Q: The target is a transcriptional repressor from Micrococcales: MTLGPITAASPVDDRERSWADTLKAHNRRVTKQRMAVMRATAASSHASAEQIHKYASEALPQLALSTTHMILHDLTNVRLLRRVEVPNSPTLYEVETGDNHHHVQCVKCGRLEDVECALGHAPCLEPSHTHGIDIDVAEVLYRGLCEDCKEA

The starting minibinder is: SDKEIARRIRRILRKFRKVQRRFEREVKKNGGRLTPKAKKELKKELNGVLDATEEVLDEAPSDYTYKIYLQEEALLSKINAN

Modelled complex:
Amino acid sequence: MTLGPITAASPVDDRERSWADTLKAHNRRVTKQRMAVMRATAASSHASAEQIHKYASEALPQLALSTTHMILHDLTNVRLLRRVEVPNSPTLYEVETGDNHHHVQCVKCGRLEDVECALGHAPCLEPSHTHGIDIDVAEVLYRGLCEDCKEA
Amino acid sequence: SDKEIARRIRRILRKFRKVQRRFEREVKKNGGRLTPKAKKELKKELNGVLDATEEVLDEAPSDYTYKIYLQEEALLSKINAN
């Protein structure tokens, strides 16, 4: 259905509405700072707090890097974001999509890409012993050399 | 300055505690419910506290101040649900 360009919802508008609804469901104000951090993270595949801050600061020049760190932490706690921890790298962030994907990293240049879990559900790997922990996720990081780094 | 930020945080906490205490008194007084008037007044005052805390976070962010902000949001949620 088409009601004209000014009334049509876009996938971006729907996504931003979903983020706002999740914030409200977790008793958080929908602030311009939180939304700017979400937009900055969504615009990046995998980004550090400094990269996210740089992007978000284009819309909000007075946003402090320290505030960005705290927002990222809080948005991760409400499962709007998820952390990607890789060796020798600052913490990276990505938008939480609820899928069970993993990551592949080039150990030379640091390029990081998403890969689907072969089983399609979490946890896709079972440990030999849970130690009484209810396991929600198994994160896998594949490390190797990308085409460019193999040829150099 | 550190002294100015500390004074602002103390003022914020004083106001936050006042809202908390009034919420508790109003709920106890009315059998677990807020009157519409009390609810409106508490929400107005608490949103002012949230605004002030948000301002401090923008100027001199800290984990301590952000934790206070989250507590303020939790109380607003309780007031809204009542």

A: All structures and binding effects here come from computation, not measurement.

Q: Imagine the binder with tryptophan in place of Asn47. How does its affinity compare?

A: Predicted affinity is lower. Asn47, on helix 2, hydrogen-bonds to target Arg29, while tryptophan finds no lasting contact. The start remains the running best.

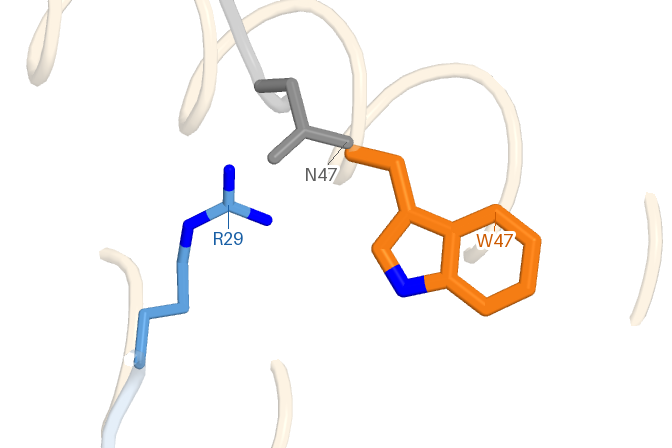
Tryptophan in place of Asn47, near target Arg29, with the old side chain gray, the new one orange and target residues blue. Dashes in these pictures mark polar contacts in a single prediction; the text goes by what most predictions agree on, which may be fewer bonds.

Q: Does binding rise with serine in place of Asp58?

A: No, it is predicted to stay flat, so Asp58 stays. Both side chains only graze the target from helix 2, which may explain the indifference.

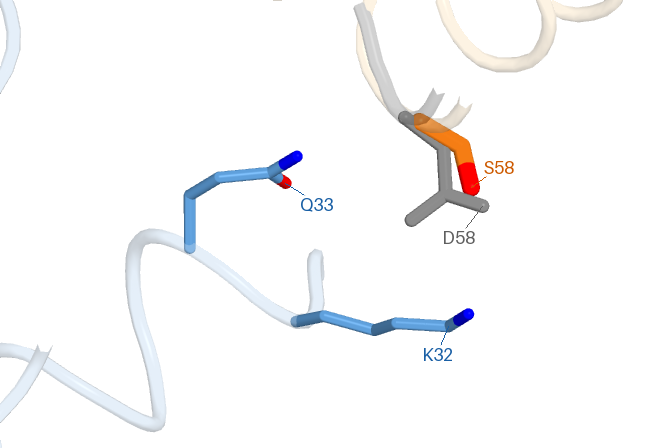
Serine in place of Asp58, with target Lys32 and Gln33.

Q: Would tyrosine in place of Glu73 give me a better binder?

A: No, a far worse one is predicted. From helix 3, Glu73 forms a salt bridge with target Arg34, hydrogen-bonds to the backbone of Arg29 and rests against Arg28 and Arg29. Bulky, neutral tyrosine probably cannot substitute, and the variant has no reliable placement.

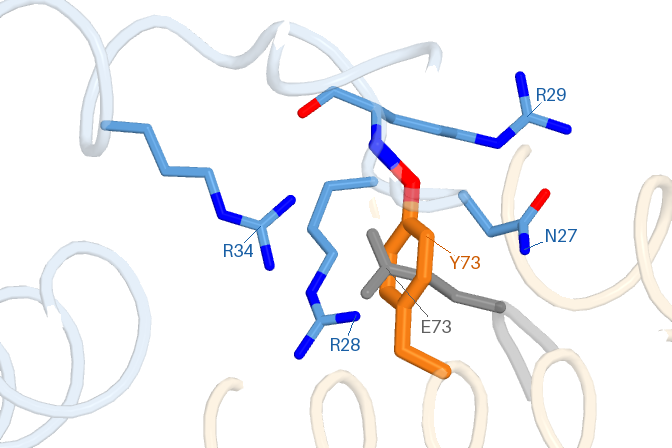
Tyrosine in place of Glu73, with target Arg28, Arg29 and Arg34.

Q: How does affinity compare with histidine in place of Tyr66?

A: It is computed to be comparable, so Tyr66 stays. On helix 3, tyrosine hydrogen-bonds to target Arg34 and Asp74 and lies against Met70. Histidine instead meets target Thr67 and Ile71, while binder Asp63 gains a hydrogen bond to Thr67, perhaps compensating.

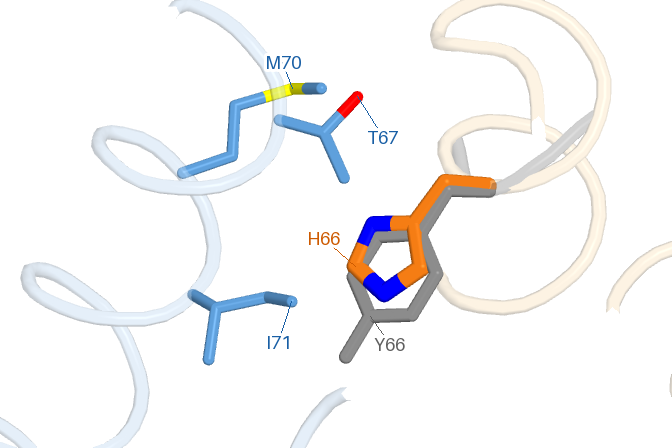
Histidine in place of Tyr66, with target Thr67, Met70 and Ile71.

Q: Does proline in place of Leu70 raise binding?

A: No, predicted binding falls. Leu70 only brushes the target, but proline makes no stable contact, and binder Tyr66 loses its hydrogen bond to target Arg34. Proline may distort helix 3.

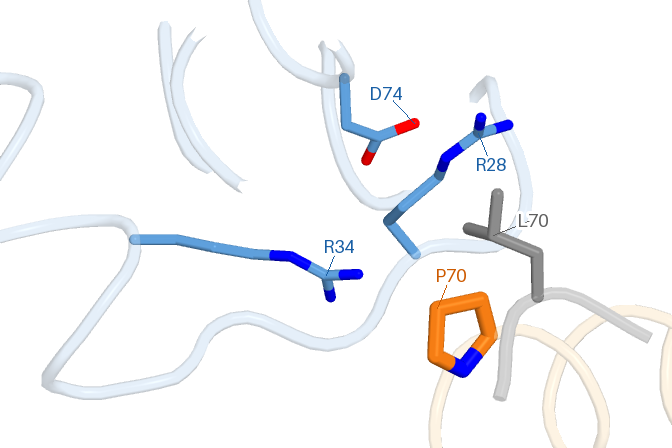
Proline in place of Leu70, with target Arg28, Arg34 and Asp74.

Q: Would methionine in place of Leu50, plus arginine in place of Glu54, make a better binder?

A: No, a much worse one is expected. On helix 2, Leu50 leans on target Arg29 and Glu54 pairs with its charge. The variant cannot be placed with confidence. Repulsion between arginines is plausible, but this round does not separate the edits.

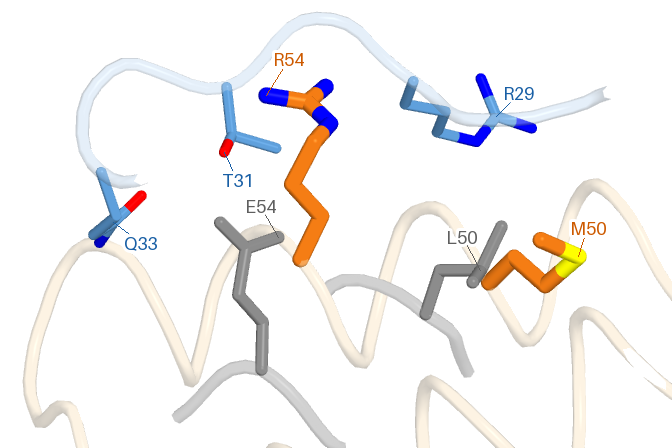
Methionine in place of Leu50 and arginine in place of Glu54, with target Arg29, Thr31 and Gln33.

Q: Picture isoleucine in place of binder Pro61. What happens to affinity?

A: Predicted affinity is higher, making this the running best. The loop proline touches target Ser66 and Met70, whereas isoleucine settles against Gln33, Leu63 and Thr67. The binder also gains hydrogen bonds from the Leu57 backbone to target Gln33 and from Asp63 to target Thr67. A branched hydrophobic side chain on a freer backbone may seat the loop better.

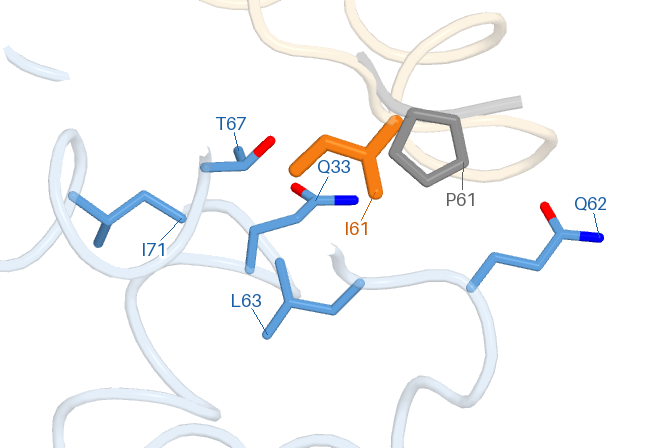
Isoleucine in place of Pro61, with target Gln33, Leu63 and Thr67.

Q: Does binding rise with tryptophan in place of Asn47 and phenylalanine in place of Tyr69?

A: Yes, modelled binding rises, and both edits enter the running best. Tryptophan trades hydrogen bonds to target Arg29 for packing against it. On helix 3, phenylalanine keeps tyrosine's contacts with target Arg29 and Thr31 and adds Arg34. This round alone cannot assign the credit.

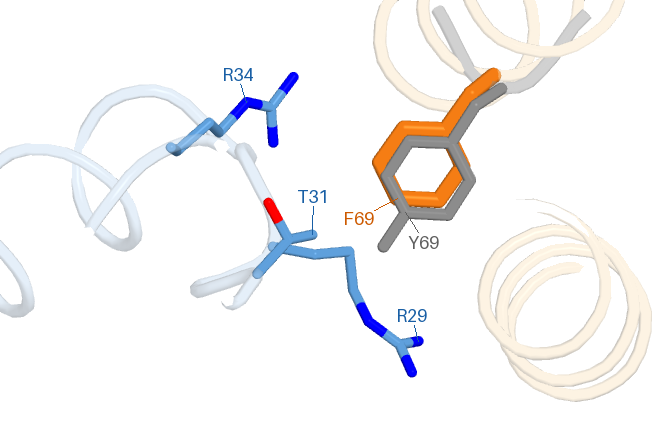
Phenylalanine in place of Tyr69, with target Arg29, Thr31 and Arg34.

Q: Would ordering histidine in place of Phe69 get me a better binder?

A: No, the prediction is far worse. Phenylalanine lies against target Arg29, Thr31 and Arg34, and with histidine no dependable binding arrangement emerges. The smaller, more polar ring probably covers that patch poorly.

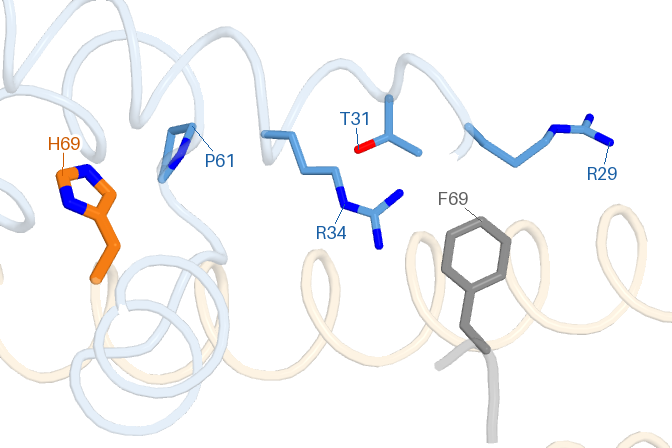
Histidine in place of Phe69, with target Arg29, Thr31 and Arg34.

Q: Suppose I put glutamine in place of Tyr66 and glycine in place of Ser77. How does affinity compare?

A: It is predicted to be much lower. Glutamine touches target Thr67 and Met70 but lacks tyrosine's hydrogen bond to Arg34. Glycine, on helix 3, gives up serine's hydrogen bond to target Asn27, and binder Asp58 loses one to target Gln33. Either edit could be responsible.

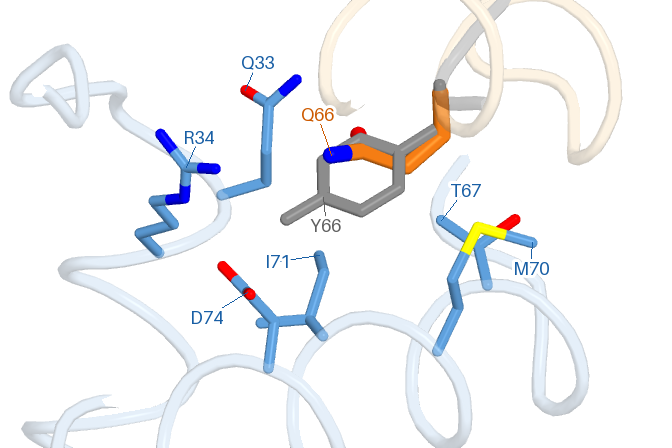
Glutamine in place of Tyr66, with target Arg34, Thr67 and Met70.

Q: Does binding go up with asparagine in place of Trp47?

A: Yes, predicted binding rises, giving a new running best. Asparagine restores hydrogen bonds to target Arg29, apparently worth more than tryptophan's packing. Only Phe69 now distinguishes this binder from the one that introduced Ile61, so the earlier paired gain traces to phenylalanine.

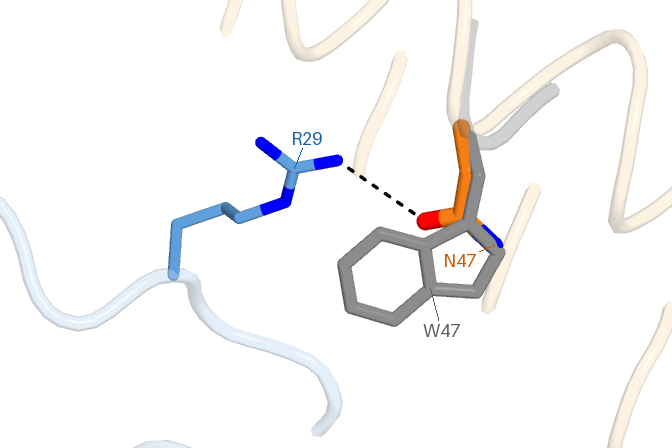
Asparagine in place of Trp47, with target Arg29.

Q: Would phenylalanine in place of Glu54, with leucine in place of Glu73, improve the binder?

A: No, it is expected to be far worse. Hydrophobic side chains cannot keep the salt bridges to target Arg29 and Arg34, a likely reason that no convincing complex appears. Each edit's share is unknown.

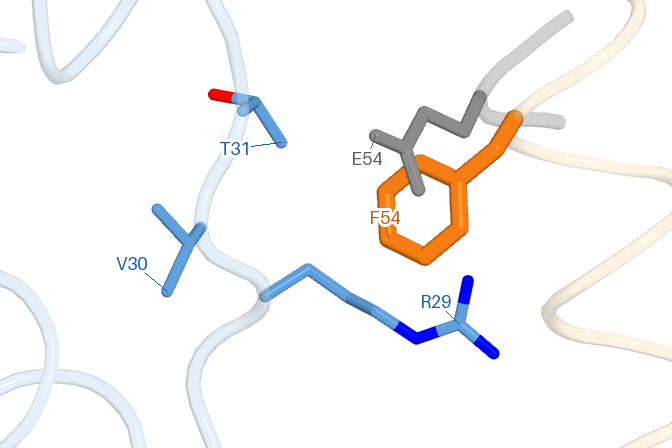
Phenylalanine in place of Glu54, with target Arg29, Val30 and Thr31.

Q: Imagine only glycine in place of Ser77. Where does affinity land?

A: Computed affinity is roughly unchanged, and Ser77 stays. Its hydrogen bond to target Asn27 seems dispensable, as does binder Leu76's packing there, which also disappears. That points to glutamine at binder position 66, or the combination, for the earlier large loss.

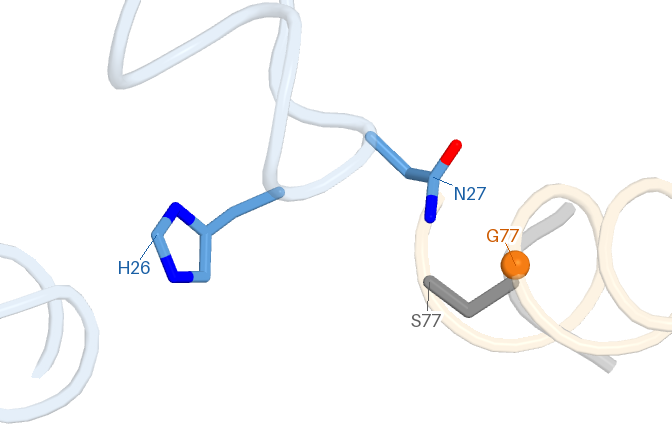
Glycine in place of Ser77, with target His26 and Asn27.

Q: Does leucine in place of Asp51 strengthen binding?

A: No, modelled binding falls. Asp51, on helix 2, forms a salt bridge with target Arg29, which leucine hardly reaches. Binder Asn47 also loses its hydrogen bonds to that arginine, suggesting that Asp51 helps hold it in position.

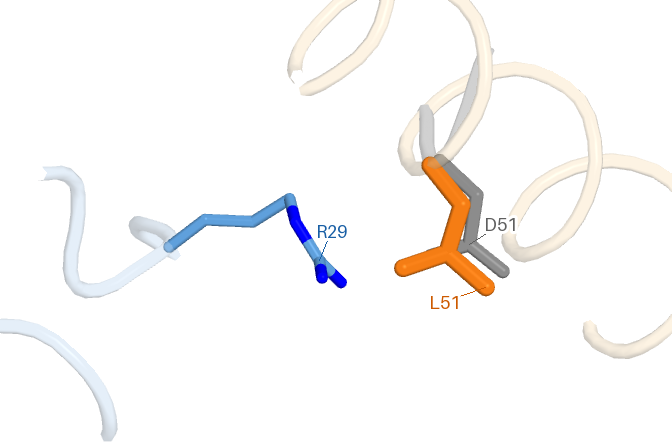
Leucine in place of Asp51, with target Arg29.

Q: Would I get a better binder with lysine in place of Asp51 and phenylalanine in place of Glu54?

A: No, a far worse one is predicted, with no trustworthy fit to the target. Both acids that pair with target Arg29 are gone, and lysine may repel it, though the two effects are not separated.

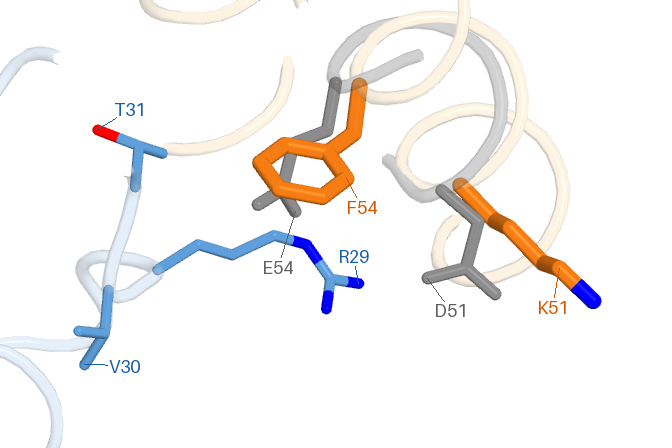
Lysine in place of Asp51 and phenylalanine in place of Glu54, with target Arg29, Val30 and Thr31.

Q: How does affinity compare with asparagine in place of Phe69?

A: Predicted affinity is far lower. Phenylalanine rests on target Arg29 and Thr31, while the variant's placement is uncertain. Like histidine, asparagine probably offers too little nonpolar surface.

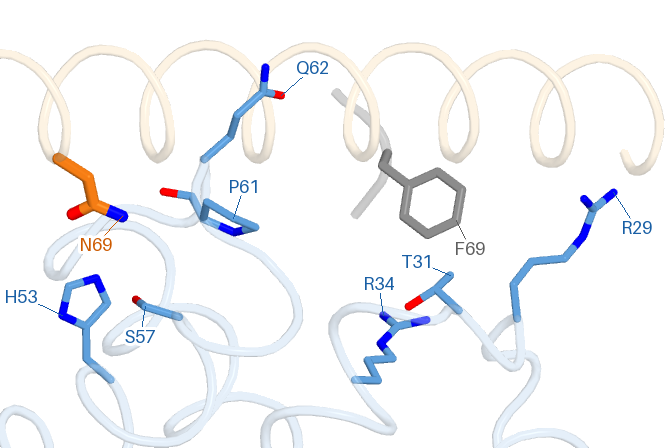
Asparagine in place of Phe69, with target Arg29, Thr31 and Arg34.

Q: Which design is best overall?

A: The one with isoleucine in place of Pro61 and phenylalanine in place of Tyr69, predicted to bind far better than the start, with a confidently modelled interface: SDKEIARRIRRILRKFRKVQRRFEREVKKNGGRLTPKAKKELKKELNGVLDATEEVLDEAISDYTYKIFLQEEALLSKINAN

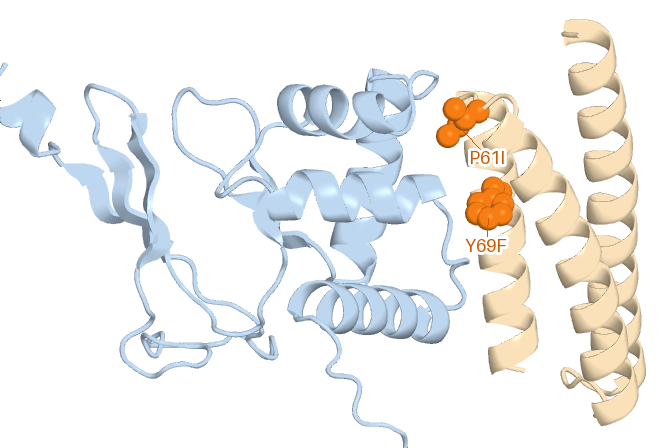
The final complex, with the target pale blue, the binder pale orange and the changed side chains, Ile61 and Phe69, as orange spheres.

Q: What does this target want from a binder?

A: The predictions favor acids facing its arginines: binder Asp51 and Glu54 at target Arg29, supported by hydrogen bonds from binder Asn47, and binder Glu73 at target Arg34. They also favor hydrophobic packing, with binder Ile61 against target Gln33, Leu63 and Thr67, and binder Phe69 against target Arg29 and Thr31. Binder position 66 accepts tyrosine or histidine, while 58 tolerates serine and 77 glycine.

In the binder, they disfavor hydrophobic or positive replacements for those key acids, smaller polar side chains at 69, tryptophan at 47 and proline at 70 within helix 3.